Minibinder variants against a phage HP1 methyltransferase

The target is the DNA N-6-adenine-methyltransferase of Haemophilus phage HP1.

Target sequence: MMTKSNTKKSDKDLWATPWWVFHYAEQYFNIKFDLDTCAMEHNTKVKNFITPEQNTLTADWQGRYCWMNPPYSNPLPFVLRAISQSVLHNKTVVMLLNVDGSTKWFDMCVRNAKEIVYITNSRIPFINNETGEETDQNNKPQMLVLFEPKAPYGSLKSSYVSLHEMKEKGMLQ

Starting binder sequence: GEEARKARRARLTKRHDEVMDAMVKVYHDKVANGGPKWPGFDDKMYTDQQDEIAKLLKQLRALL

Co-folded model of the target and the binder:
């Protein structure tokens, strides 16, 4: 039986973030997101969102406090886009990304973010968009990356939250 | 002064937008044509564009 997951390199691009991850980010950063930059109607976390067809890399971002869970197969253009929106257009952007310390895009995050929150002691159980169920296929840890306007280059604060605490706090909404 | 800083920021922003548009096109062409194995993908150009954008963004932040 063939499912949507037979396209192996894009399988993680079909995953949705659990709501408690999003709610944790709003609480921790004290932000009310007004734009979801990488979403479909069925999985958006914010009523105002940008679809793949509208294309977040080129579209005008109609929001001030932006949530971004981008495709993970090639994150660098999305990281650069988020930094550009922060630096040039006065936007606060929170990205959800894998931790992969040897990559250029991770180095860009380290150099440009105000804060990175590392999620420890387990991995996010992303939601399969077709079944609605949590996946056990996530083999990498994640981090939340905050880009704020006017944060000085190289001023990164690193913070840590266990997955259990993130879920506990994010479910108190 | 402020006029010189404004002019420098405008020049760097224009260059940033040009390189960013070019890089996004390279990215989308790669995705549309089957990824990094596509013979038309110029990985060196893509890498150079990314490095220039990073440099421009650092310079733009210094002009806050």
């Amino acid at each position: 039986m063939m499912t949507k997951s037979n396209t192996k390199k894009s399988d993680k691009d079909l995953w949705a973030t659990p709501w408690w991850v999003f709610h944790y980010a709003e609480q921790y950063f004290n932000i009310k997101f007004d734009l979801d930059t990488c979403a479909m109607e069925h999985n958006t976390k914010v009523k105002n969102f940008i679809t793949p067809e509208q294309n977040t890399l080129t579209a005008d971002w109609q929001g001030r406090y932006c949530w971004m869970n981008p495709p993970y197969s090639n994150p660098l253009p999305f990281v650069l886009r988020a930094i550009s929106q922060s630096v040039l257009h006065n936007k606060t952007v929170v990205m959800l990304l894998n931790v992969d310390g040897s990559t250029k895009w991770f180095d860009m995050c380290v150099r440009n973010a105000k804060e990175i929150v590392y999620i420890t002691n387990s991995r996010i159980p992303f939601i399969n968009n077709e079944t609605g169920e949590e996946t056990d296929q996530n083999n990498k840890p994640q981090m939340l990356v905050l880009f704020e306007p006017k944060a000085p280059y190289g001023s990164l604060k690193s913070s840590y939250v266990s997955l259990h605490e993130m879920k506990e706090k994010g479910m108190l909404q | 002064g402020e006029e010189a800083r404004k002019a420098r920021r405008a020049r760097l922003t224009k260059r940033h937008d040009e390189v960013m548009d070019a890089m996004v096109k390279v990215y989308h062409d790669k995705v549309a044509n089957g990824g990094p194995k596509w013979p038309g993908f110029d990985d060196k150009m893509y890498t150079d564009q990314q490095d220039e954008i990073a440099k421009l963004l650092k310079q733009l932040r210094a002009l806050l």

All structures and binding effects described here are computed, not measured.

Design 1 introduces Y27F in binder helix 1, where the tyrosine rests against target L57, N74 and P77. Predicted affinity increases over the start, making this the reference on which later mutations build. F27 keeps those contacts and also reaches target F78, so shedding the hydroxyl probably helps the ring settle into this largely nonpolar patch.

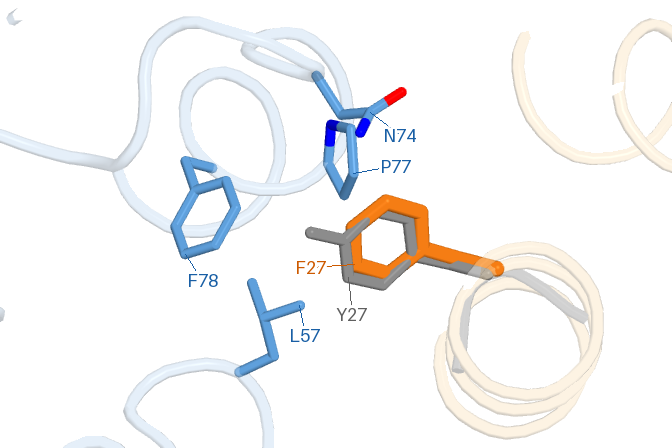
Y27F beside target L57, N74, P77 and F78, with the old side chain in gray, the new one in orange and target residues in blue. The close-ups each come from a single predicted structure, whose polar contacts are dashed; the text counts only contacts that most of the models share.

Design 2 pairs M45L and T47N in helix 2. Binder M45 has no lasting target contact, and T47 only grazes target K104. Predicted affinity is essentially unchanged, and the reference stays. N47 hydrogen-bonds to K104, a gain perhaps offset by losses elsewhere, including the contact of binder A54 with target M108.

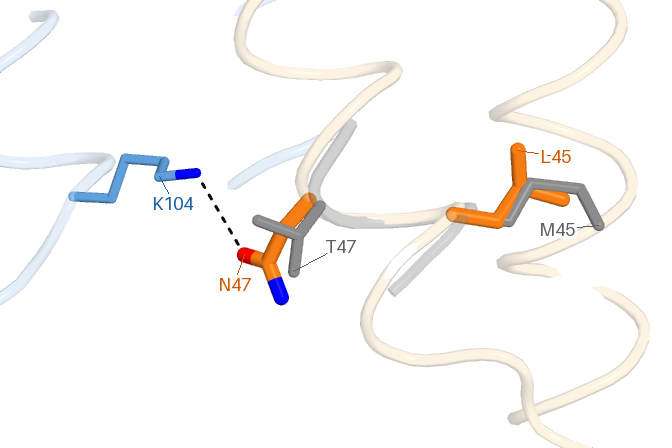
T47N and M45L, shown with target K104.

Design 3 carries M23F and L60I. Binder M23 lies against target P77 and L80, and L60 against target L88. The modelled interface holds level, so neither mutation is kept. F23 extends to target L76 and I60 to target V87, but binder F27 leaves target F78, suggesting that packing is merely redistributed.

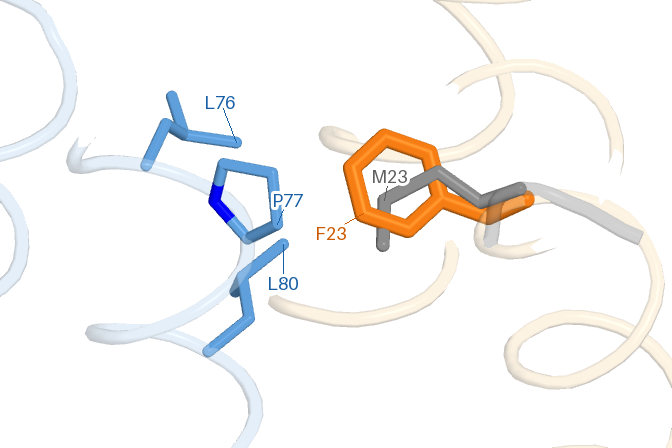
M23F with target L76, P77 and L80.

Design 4 makes H16N and K30Q in helix 1. H16 hydrogen-bonds to target S84 and leans on L88, while K30 brushes target N74. Predicted affinity decreases sharply, and the pair is dropped. N16 still touches L88 but loses the S84 bond, and Q30 remains marginal. The likelier cause is that asparagine is too short to replace histidine here, although neither mutation is tested alone.

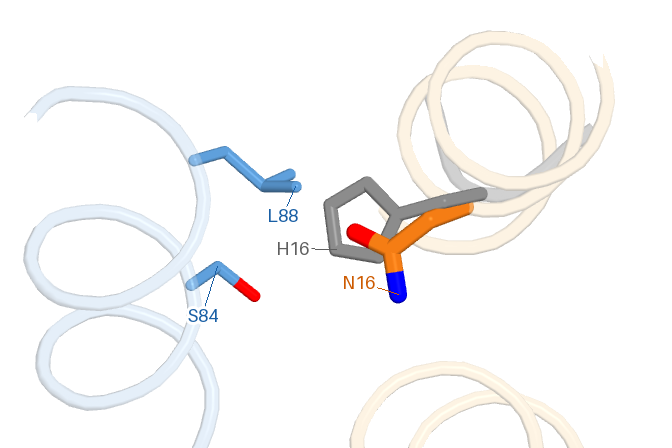
H16N with target S84 and L88.

Design 5 combines F27H with T47N. The reference F27 contacts target L57, N74, P77 and F78, and T47 sits at the edge of target K104. The modelled interface deteriorates, leaving the reference in place. N47 again hydrogen-bonds to K104, while H27 loses target L57 and F78. Since T47N is tolerated in design 2, the smaller, more polar ring at position 27 is the probable liability.

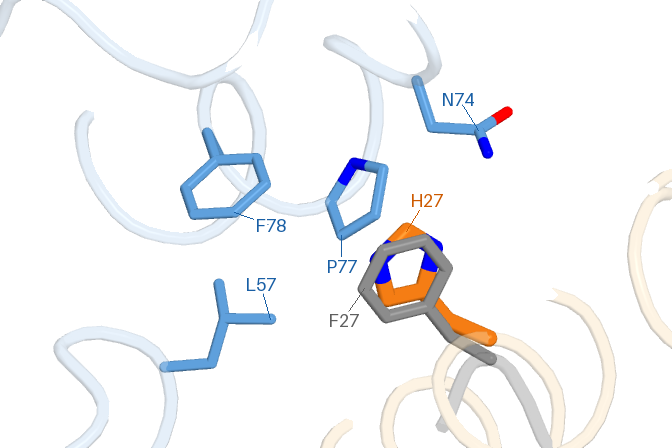
F27H among target L57, N74, P77 and F78.

Design 6 tests M20F and Q50A. M20 touches target L80, while Q50, in helix 2, lies along target L76 and L80 and hydrogen-bonds to K104. There is no appreciable change in predicted affinity, and the reference stands. F20 adds target R81, whereas A50 retains only L76. Either the glutamine's extra contacts are worth little or the two effects cancel.

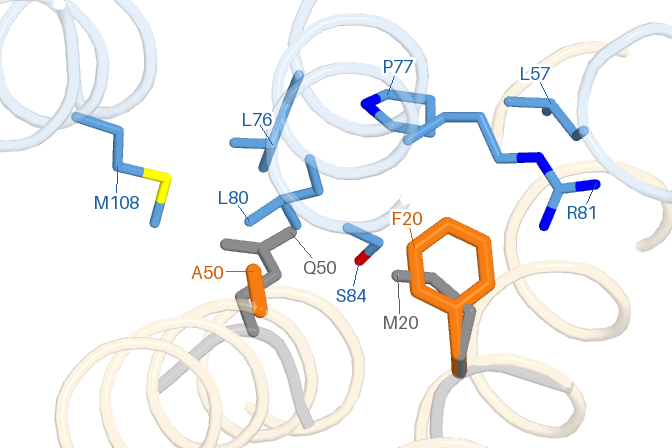
Q50A and M20F, with target residues including L76, L80 and R81.

Design 7 joins T47N to Q50A, replacing the threonine that skims target K104 and the glutamine that contacts target L76, L80 and K104. The modelled interface improves, and this becomes the reference. N47 now lies against K104, A50 keeps L76, and binder Y46 also reaches L76. Neither mutation brings a gain with its earlier partners, so they may cooperate, with the small alanine letting its neighbours settle against the target.

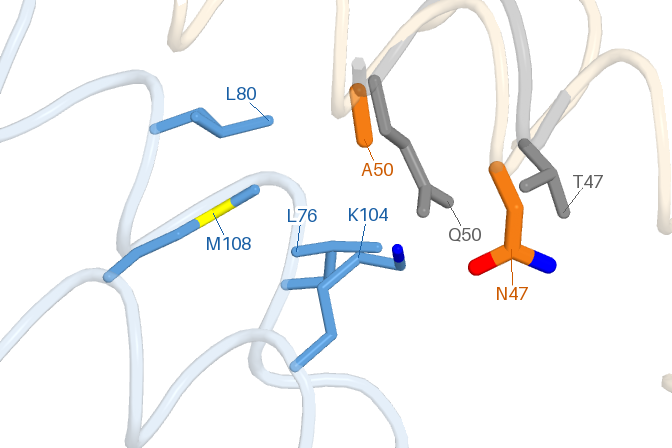
Q50A and T47N near target L76, L80, K104 and M108.

Design 8 makes D17L and H28N in helix 1. D17 has only a glancing contact with target L88, and H28 hydrogen-bonds to N55 in a target loop. Predicted affinity decreases, so both are discarded. L17 finds no stable partner, and N28 hardly reaches N55. The lost bond or an uncovered leucine could be responsible, and this pair cannot separate them.

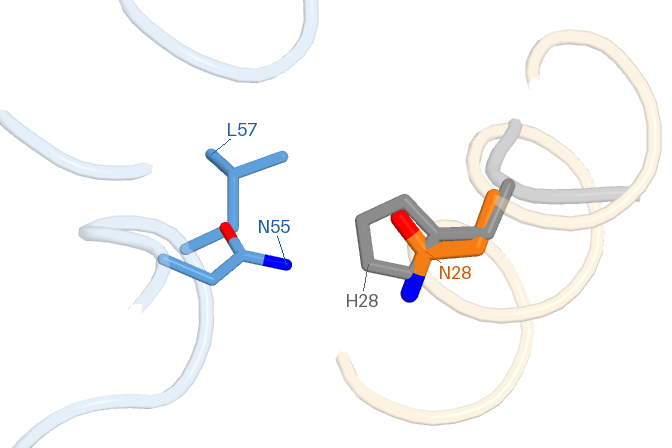
H28N with target N55 and L57.

Design 9 brings together E18A, M20F, M23F and N47H. E18 has no persistent partner, M20 touches target L80, M23 touches target P77 and L80, and N47 meets target K104. The modelled interface is about as good as before, and the reference is retained. F20 adds target R81, F23 adds target L76, H47 stays on K104 and A18 remains free. The rings appear to fit without offering an advantage.

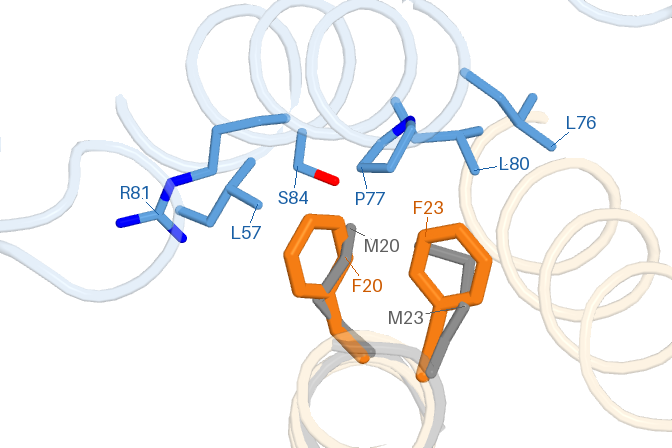
M20F and M23F, with target residues including L76, P77, L80 and R81.

Design 10 carries M20Y, M23W, A50L and R61W. Binder M20, M23 and A50 together cover target L76, P77 and L80, while R61 contacts target V87, P152 and Y153 and hydrogen-bonds to N112. A large decrease in predicted affinity follows, and the set is rejected. Y20 bonds to the backbone of target L57, and W23 and L50 broaden their packing. W61 bonds to the target A151 backbone but gives up V87 and N112, and binder V24, F27 and H28 all lose contacts. The combined bulk may displace helix 1, though no single mutation can be blamed.

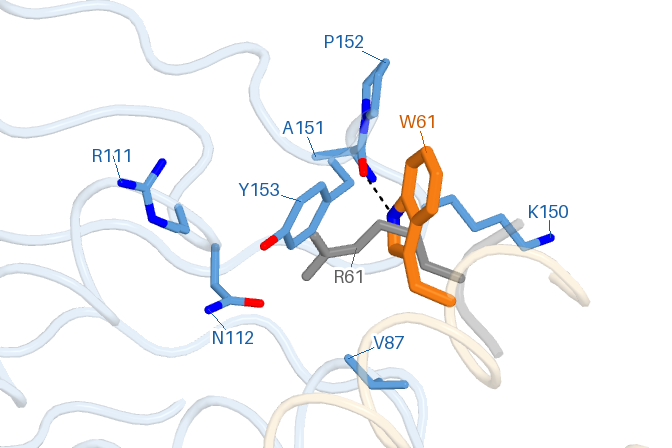
R61W, with target residues including V87, N112, A151, P152 and Y153.

Design 11 changes only D21A, at a helix 1 position with no regular target contact. Predicted affinity stays about level, and the mutation is set aside. A21 is likewise unengaged, which probably explains the result. The bond from binder H28 to target N55 disappears without evident cost, cautioning against attributing design 8 to that bond alone.

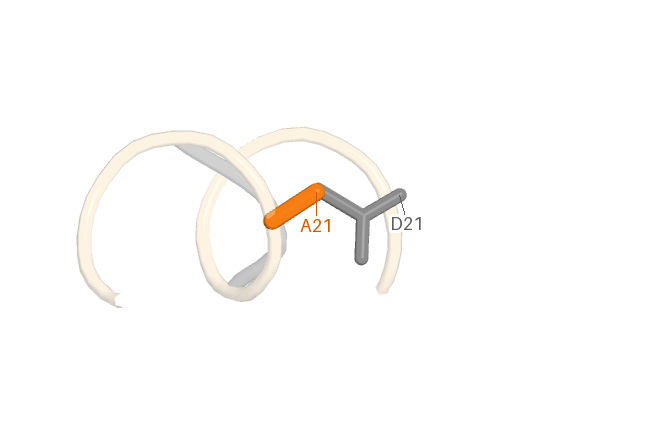
D21A, with no target residue near enough to draw.

Design 12 introduces A50R, D51S, L60Y and L64I. A50 touches target L76, D51 forms a salt bridge with target K104, L60 rests on target L88, and the terminal L64 grazes target V87. The modelled interface deteriorates severely, and nothing carries forward. R50 packs more widely but puts its positive charge beside K104, just as S51 abandons the salt bridge. Y60 adds V87, and I64 skims target P149. Unfavorable charge around K104 is a plausible cause, although the other mutations may contribute.

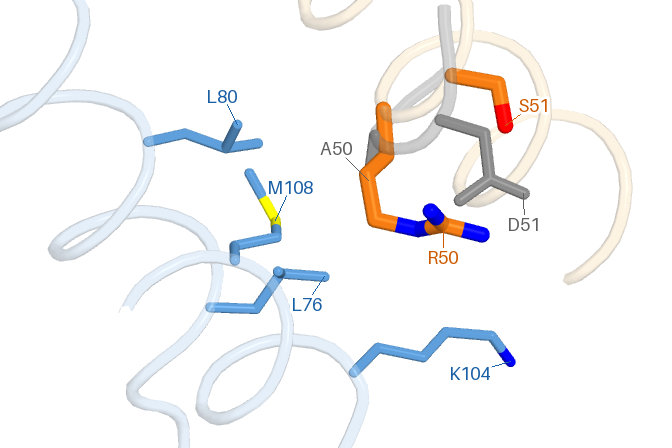
A50R and D51S with target L76, L80, K104 and M108.

Design 13 combines M20F, H28D, M45K and Q49L. M20 contacts target L80 and H28 bonds to target N55, while M45 and Q49 have no consistent partners. Predicted affinity shows little movement, so the reference remains design 7. F20 again adds target R81, D28 preserves the N55 bond, and K45 and L49 stay unengaged. Position 28 apparently need not be histidine.

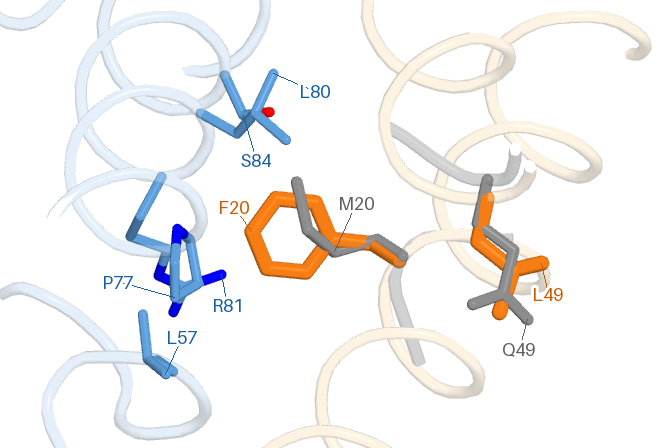
M20F and Q49L, with target residues including L80 and R81.

Design 14 makes D21A, D43A, M45L and L60I. Of the old residues, only L60 steadily touches the target, at L88. Predicted affinity increases slightly, and the design becomes the reference. I60 spans target V87 and L88, while the other new residues remain off the interface. Binder T13 also regains L88, and R61 its bond to the target N112 backbone. The branched isoleucine may help, but L60I gives no net gain in design 3, so removing the acidic side chains may matter too.

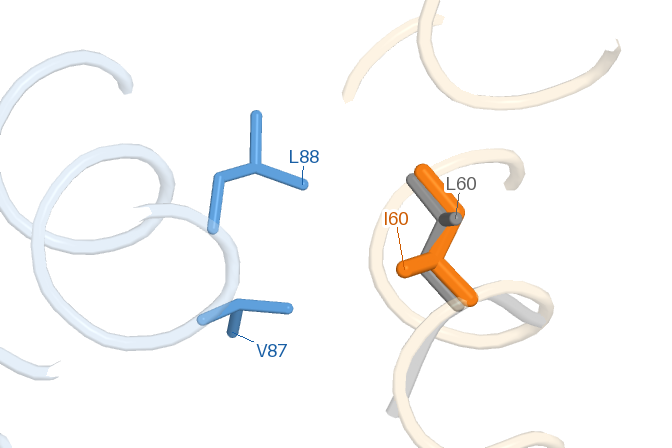
L60I with target V87 and L88.

Design 14 is the best overall, carrying D21A, Y27F, D43A, M45L, T47N, Q50A and L60I. Its predicted affinity is far above that of the start, and its interface is modelled with confidence.

Final binder sequence: GEEARKARRARLTKRHDEVMAAMVKVFHDKVANGGPKWPGFDAKLYNDQADEIAKLLKQIRALL

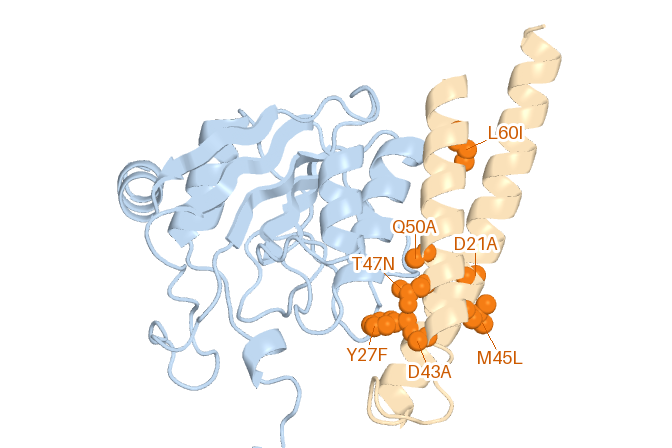
The final complex, with the target in pale blue, the binder in pale orange and side chains that differ from the start as orange spheres.

On binder helix 1, the predictions favor phenylalanine at position 27, against target L57, P77 and F78, and this is the only gain isolated to one mutation. They also support histidine at 16, bonded to target S84, and more tentatively histidine or aspartate at 28, near target N55. Methionine suffices at 20 and 23 to cover target L80 and P77, with no evident benefit from phenylalanine.

On helix 2, they favor asparagine at 47 together with a small alanine at 50, an acidic residue at 51 facing target K104, and leucine or isoleucine at 60 against target L88. The best models also retain binder L57, never varied, against target I83, S84 and V87, and binder R61 bonded to target N112. The changes to avoid, each inferred from combined mutations, are a polar ring at 27, a shorter side chain at 16, positive charge or a lost salt bridge near target K104, and simultaneous bulky replacements at 20, 23, 50 and 61.